Interviewer: We start with a nanobody against a PCP reductase family protein from an Omnitrophica bacterium, both numbered sequentially along the chain.

Target: MTDSPKVNADFPWDSDAAAKFQEMLRRMPVFARPMAERPVARKAEQLAVAGGQSAVSVRYLIDAFFEVTPFGFHGPMMTDMEAVGLDYRSFGHPRDYTRG

Starting nanobody: QVQLVESGGGLVQAGGSLRLSCAVSGRTSSTFLVGWFRQAPGKEREFVATILWSAGFTLYADSVKGRFTISRDTAKNMVFLQMNSLKIEDTALYYCAVLRRPRTGSVTDPSTYDYWGQGTQVTVSS

Backbone model:
Amino acid sequence: MTDSPKVNADFPWDSDAAAKFQEMLRRMPVFARPMAERPVARKAEQLAVAGGQSAVSVRYLIDAFFEVTPFGFHGPMMTDMEAVGLDYRSFGHPRDYTRG
Amino acid sequence: QVQLVESGGGLVQAGGSLRLSCAVSGRTSSTFLVGWFRQAPGKEREFVATILWSAGFTLYADSVKGRFTISRDTAKNMVFLQMNSLKIEDTALYYCAVLRRPRTGSVTDPSTYDYWGQGTQVTVSS
């Protein structure tokens, strides 16, 4: 069992969301992982609670990545999401939007 | 066992403010969520606000957003509800509730929570 990537030790993640988060982190350069792991996890947990949920599902992980990731990295981020099976389009994040 | 004691209720004029407190005692080392619910006469218990004990993340009912603030003091095992811009429709018996461990379900559903206080009355007059 892969450990959940939690900022809060008590806050659960769906197993699929946790696994896909680890896959996303592994596709990042090693030096960049610490700069993304905690902020994305914290945001995902915050969004889950704000959505009335007691666990992080894939939708909150995706939303957290889009909120935390600087705009200039959204292209590579979305390519990685496609590679790991995070269907961001189904959650309202179009790829072919106007820059900026 | 978890024991919850609410305080701070009372009579207040519309537009006024009130601060509710919830003292959480007993086995509080595994507390997941602490929330506030309210019940007006003849109505079902409704969600007001909840806070994640460990991180302080919050959720509010739409009817209280911008007016109420939930907070907690983990050192004192207390949760607070600051109620500003009070309206007559805020009149209710206010309950503190605790969920000790995560479970499937909505955090806004009273049935999700394990332990309940006896409530403190808030009455808003014109």

How does it sit?

Designer: It has no reliably predicted position on the target. All structures and outcomes here are computed, not measured.

Interviewer: What does F32H+F57H do, in the binder's CDR1 and CDR2?

Designer: Neither phenylalanine has a defined partner to begin with. The design underperforms in silico and remains unplaced, so no contacts explain why.

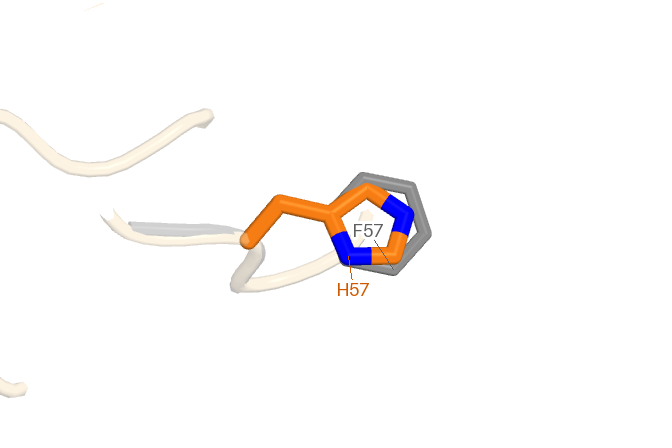
F57H, with no target residue close enough to draw; close-ups show old side chains gray, new ones orange and target residues blue. Each close-up shows one of several predicted models, with close polar atoms joined by dashes; the text goes by what most predictions agree on, which may be fewer bonds.

Interviewer: And L99F, in CDR3?

Designer: Leu99 also lacks a defined partner. This design is predicted to bind far better and becomes the parent sequence. A clear pose emerges, with Phe99 against the target's Pro12 and Ser54. Aromatic rings stack well on proline, which probably helps anchor the loop.

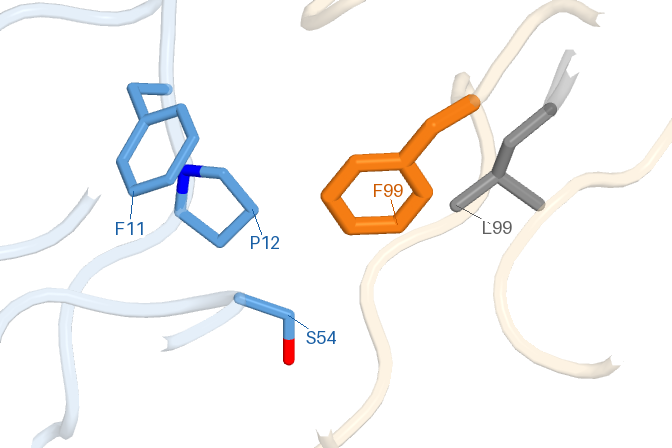
L99F with target Phe11, Pro12 and Ser54.

Interviewer: What about F32K?

Designer: Phe32 now rests on target Asp10, Phe11 and Pro12. The mutation is predicted to destabilize the complex greatly, leaving no dependable pose. Lysine could pair with aspartate, but apparently cannot replace the ring's broad nonpolar face.

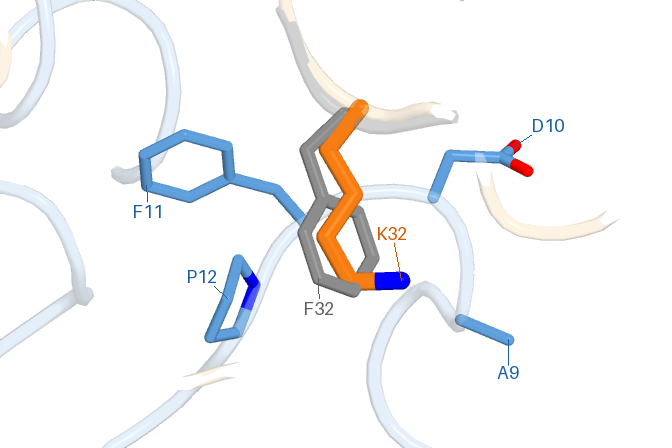
F32K with target Ala9, Asp10, Phe11 and Pro12.

Interviewer: How does L52F+L59E fare in CDR2?

Designer: Leu52 contacts target Phe11, and Leu59 target Ala50. The pair underperforms badly in silico, and the placement becomes uncertain. Crowding at 52 or a charge against nonpolar surface at 59 could be responsible.

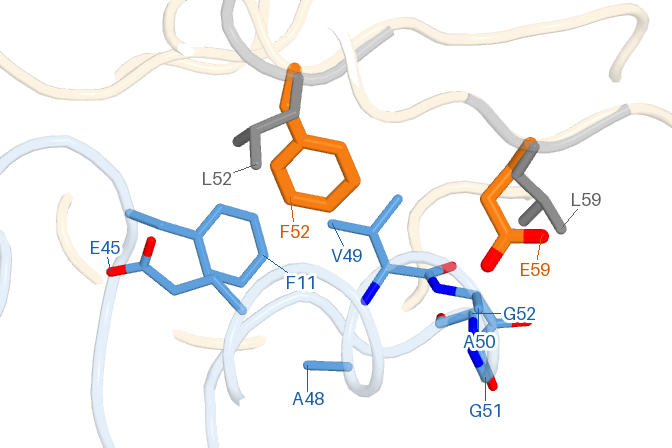
L52F+L59E with target residues including Phe11, Glu45, Val49 and Ala50.

Interviewer: And T31N+V107Y?

Designer: Thr31 in CDR1 grazes target Asp10. Val107 in CDR3 lies along target Gly52, Gln53 and Ser54, with a hydrogen bond between its backbone and Gly52's. Predicted binding is far worse, with no settled pose. Tyrosine may be too bulky for that close approach, though neither mutation is tested alone.

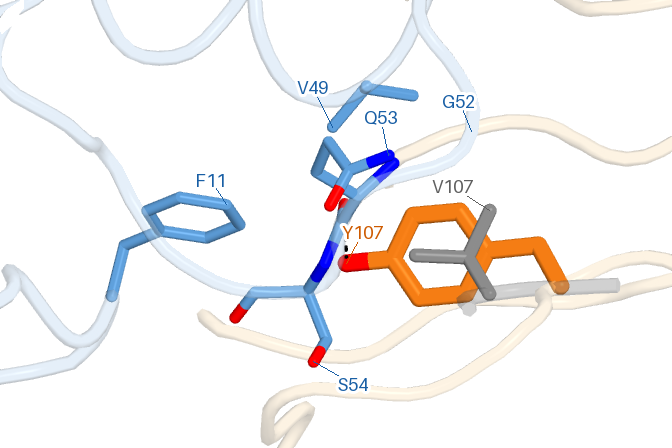
V107Y with target Phe11, Val49, Gly52, Gln53 and Ser54.

Interviewer: What happens with F57L?

Designer: Phe57 leans on Gln46 in a target helix. Leucine is predicted to destabilize the complex severely, and no reliable pose remains. Hydrophobicity alone seems insufficient here; the ring's size or flatness may matter.

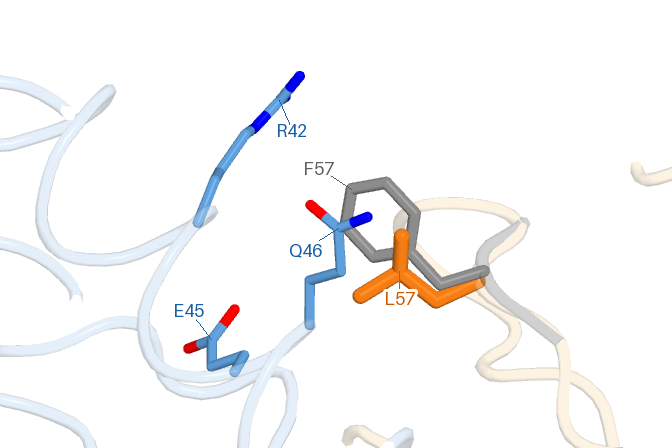
F57L with target Arg42, Glu45 and Gln46.

Interviewer: And F57H by itself?

Designer: It replaces the same ring on target Gln46, and the design is predicted to bind much worse. His57 reaches target Glu45, Gln46 and Val49, but the binder shifts. Its Phe32 and Ser54 leave target Asp10, and its Leu33 leaves target Phe11. Taken with leucine, this suggests the site favors a large, nonpolar ring.

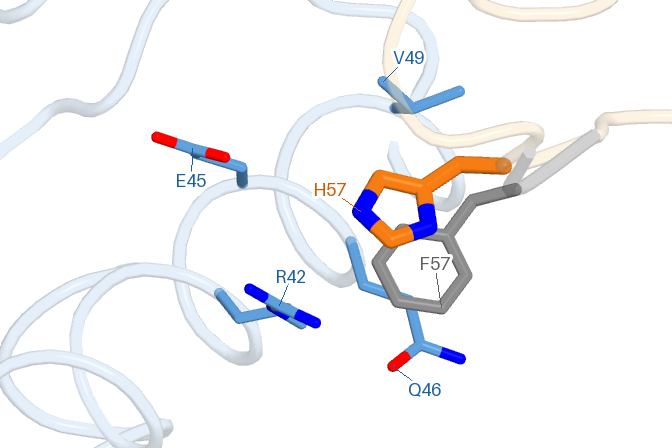
F57H with target Arg42, Glu45, Gln46 and Val49.

Interviewer: What does T104N do in CDR3?

Designer: Thr104 only brushes target Ser54. The design underperforms in silico. Asn104 skims target Pro12, Asp14, Ser54 and Ala55, while the binder shifts and loses those same Asp10 and Phe11 contacts. Phe32 gains target Ser54, and Phe57 gains target Arg42 and Glu45, but these and asparagine's light touches apparently do not compensate.

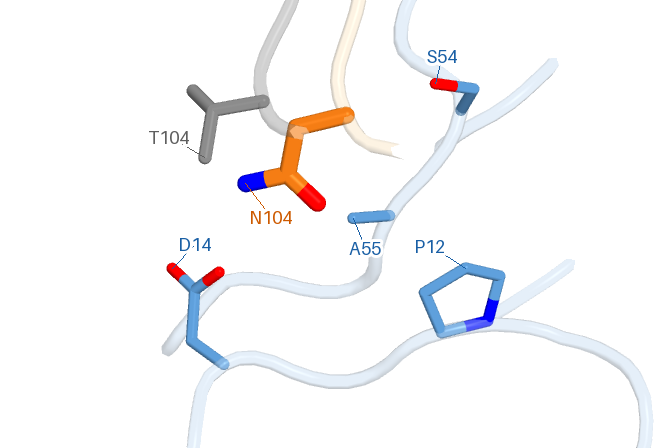
T104N with target Pro12, Asp14, Ser54 and Ala55.

Interviewer: And S29L+T104R?

Designer: Ser29 in CDR1 has no lasting contact, and Thr104 has that faint one with target Ser54. The pair is predicted to stabilize the complex and becomes the parent sequence. Arg104 forms a salt bridge with target Asp14 and lies against target Ala55, while Leu29 finds no steady partner. Contacts elsewhere shift as they do with asparagine, so the charge pair is a plausible difference, although a contribution from Leu29 cannot be excluded.

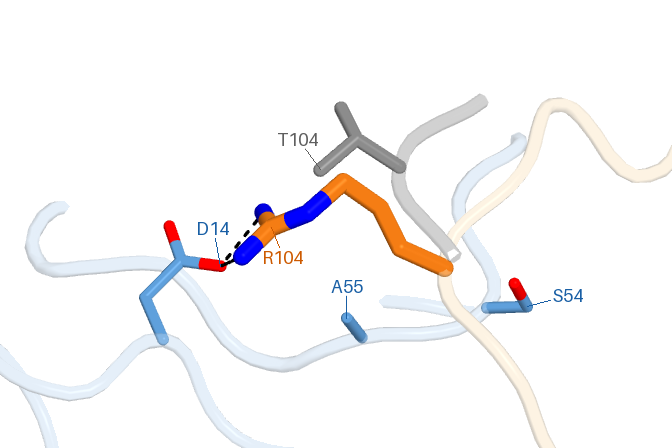
T104R with target Asp14, Ser54 and Ala55.

Interviewer: What about A55D in the binder's CDR2?

Designer: The binder's Ala55 just reaches target Arg42. Aspartate outperforms it in silico and is carried forward. Asp55 nestles against Arg42, forms a salt bridge with it and hydrogen-bonds to target Gln46, so charge complementarity probably helps. The pose also moves: Phe32 regains target Asp10 and Leu33 meets target Phe11 and Val49, while Phe32 and Phe57 give up their recently gained contacts.

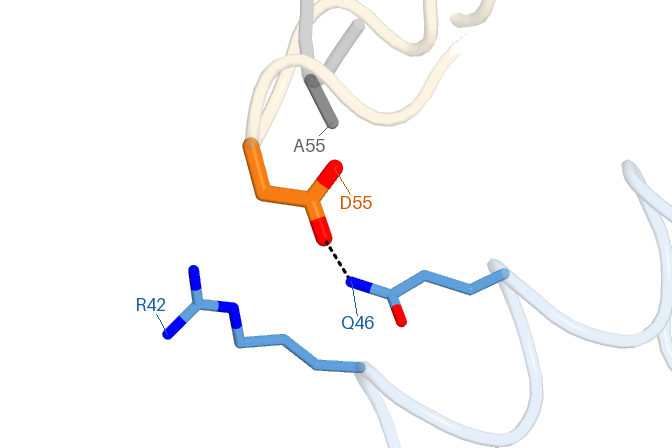
A55D with target Arg42 and Gln46.

Interviewer: How does T31N+F32E do?

Designer: Thr31 lightly touches target Asp10, and Phe32 covers target Asp10, Phe11 and Pro12. The design is predicted to bind far worse. It adopts a different pose, with Asn31 making a backbone hydrogen bond to target Ser15 and Glu32 grazing that serine. Losing the ring and placing an acid near Asp10 are likely costs, though the mutations' effects are not separated.

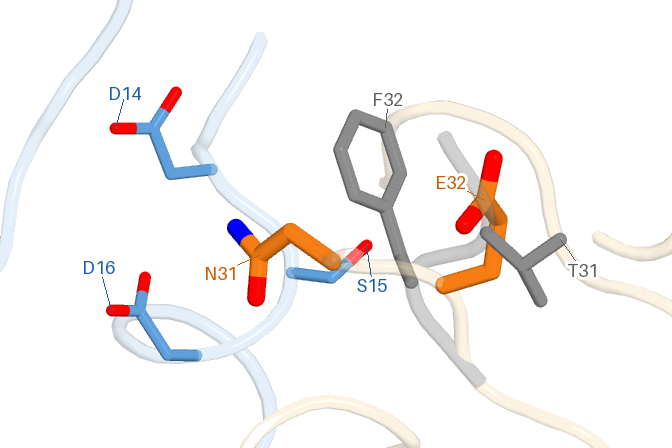
T31N+F32E with target Asp14, Ser15 and Asp16.

Interviewer: And P102Y in CDR3?

Designer: Pro102 sits against target Pro12. Tyrosine underperforms by a wide margin in silico, and the binder cannot be placed reliably. Proline may hold the loop in shape, or tyrosine may not fit.

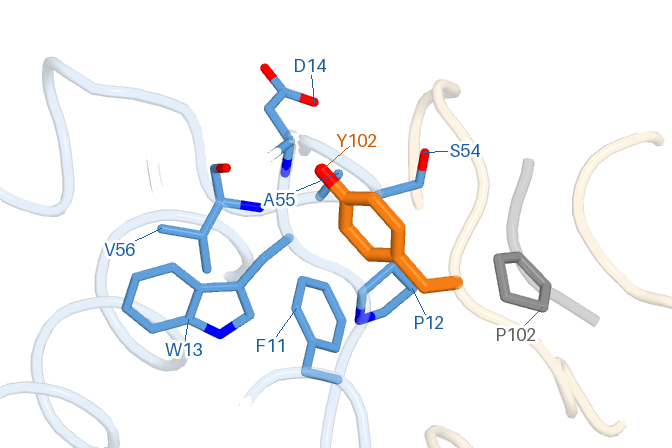
P102Y with target residues including Phe11, Pro12, Trp13 and Asp14.

Interviewer: What does F99R do?

Designer: Phe99 spans target Pro12 and Ser54. Arginine is predicted to destabilize the complex sharply, and the pose becomes unclear. A flexible, charged side chain probably suits this uncharged spot poorly.

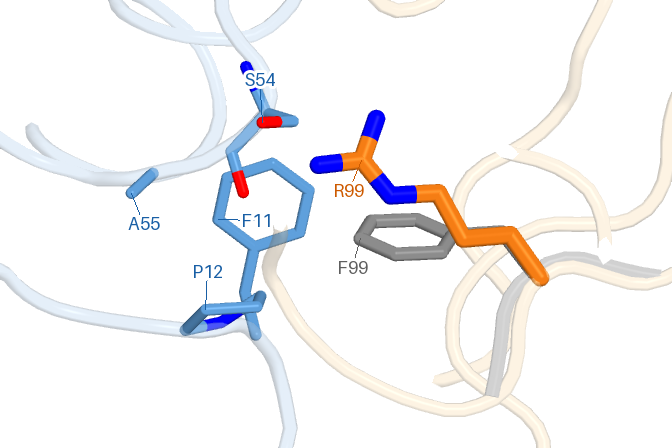
F99R with target Phe11, Pro12, Ser54 and Ala55.

Interviewer: And F32K in the current parent sequence?

Designer: Phe32 still covers target Asp10, Phe11 and Pro12. Predicted binding is again far worse, without a dependable pose. The polar contacts added elsewhere seemingly cannot substitute for this packing.

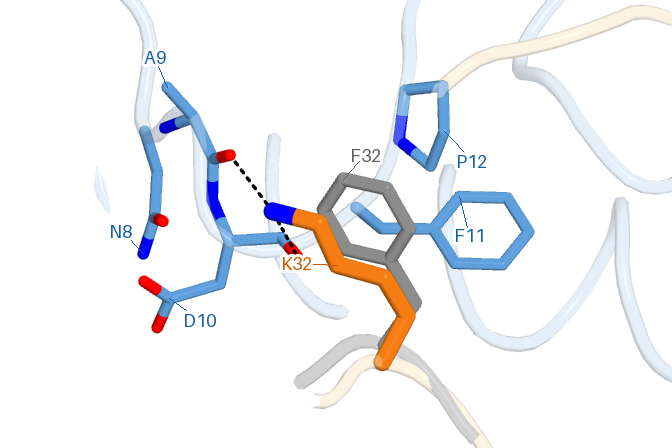
F32K with target Asn8, Ala9, Asp10, Phe11 and Pro12.

Interviewer: What about D55G+V107T?

Designer: Asp55 engages target Arg42 and Gln46, while Val107 packs along target Gly52 to Ser54 and pairs backbones with Gly52. This design underperforms heavily in silico and has no clear placement. Glycine cannot form the salt bridge, and threonine makes a valine-sized side chain more polar. Either could matter.

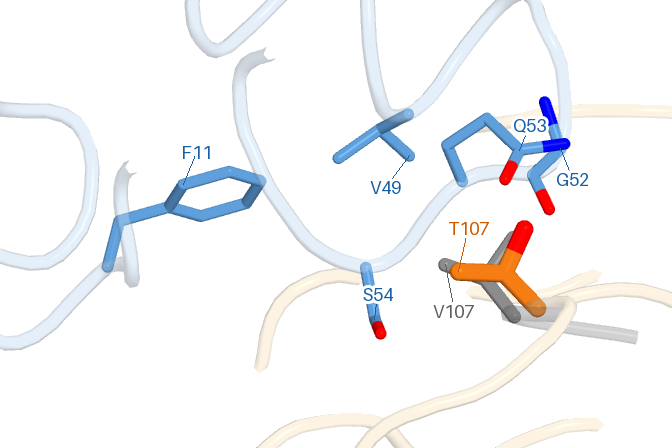
V107T with target Phe11, Val49, Gly52, Gln53 and Ser54.

Interviewer: And F99A?

Designer: It removes the ring from target Pro12 and Ser54. The design is predicted to bind much worse, and its position is unresolved. With leucine, arginine and alanine all failing to give a firm pose, the aromatic surface looks important.

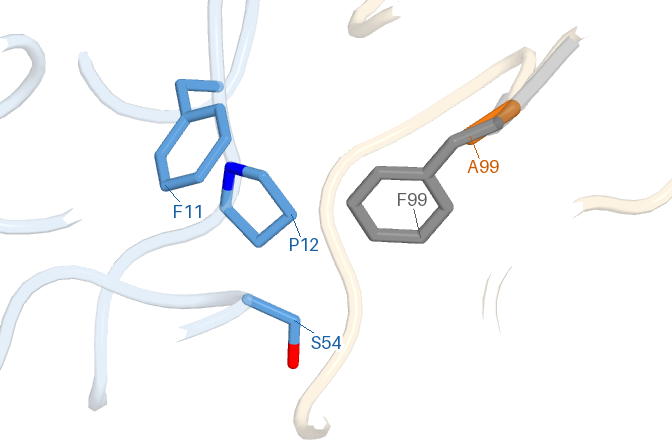
F99A with target Phe11, Pro12 and Ser54.

Interviewer: Which design is best overall?

Designer: The one carrying S29L+A55D+L99F+T104R. It has a confidently modelled interface and far outperforms the start in silico.

Final sequence: QVQLVESGGGLVQAGGSLRLSCAVSGRTLSTFLVGWFRQAPGKEREFVATILWSDGFTLYADSVKGRFTISRDTAKNMVFLQMNSLKIEDTALYYCAVFRRPRRGSVTDPSTYDYWGQGTQVTVSS

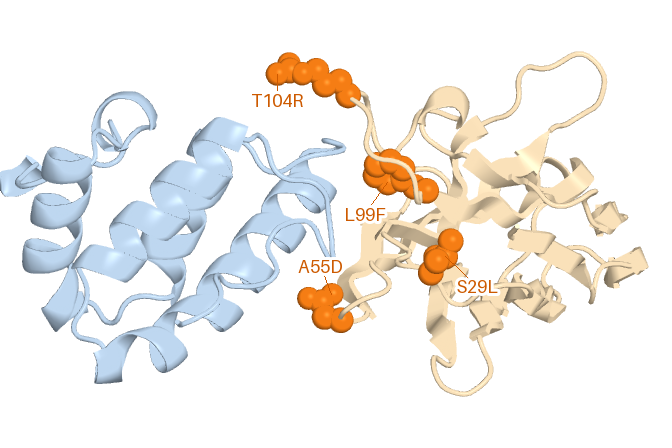
The final complex, with the target pale blue, the binder pale orange and side chains that differ from the start as orange spheres.

Interviewer: What does this target want from a binder?

Designer: The predictions favor nonpolar packing around the target's Phe11 and Pro12, with phenylalanine at binder positions 32 and 99 and proline at 102. On the target helix, they favor phenylalanine at binder position 57, against Gln46, Val49 and Ala50. Binder Leu33, Leu52 and Leu59 also contact target Val49, though none is tested alone.

Among polar contacts, they favor aspartate at binder position 55, facing target Arg42 and Gln46. Arginine at 104 may help, but its benefit is not isolated, and its salt bridge to target Asp14 is not among the final model's contacts. Binder Arg103, Gly105, Ser106 and Val107 hydrogen-bond to target Gly52 or Ser54, largely through backbone atoms, and the best design keeps a compact valine at 107.

The predictions disfavor charge at binder positions 32 and 99, smaller replacements for the rings at 57 and 99, and tyrosine at 102.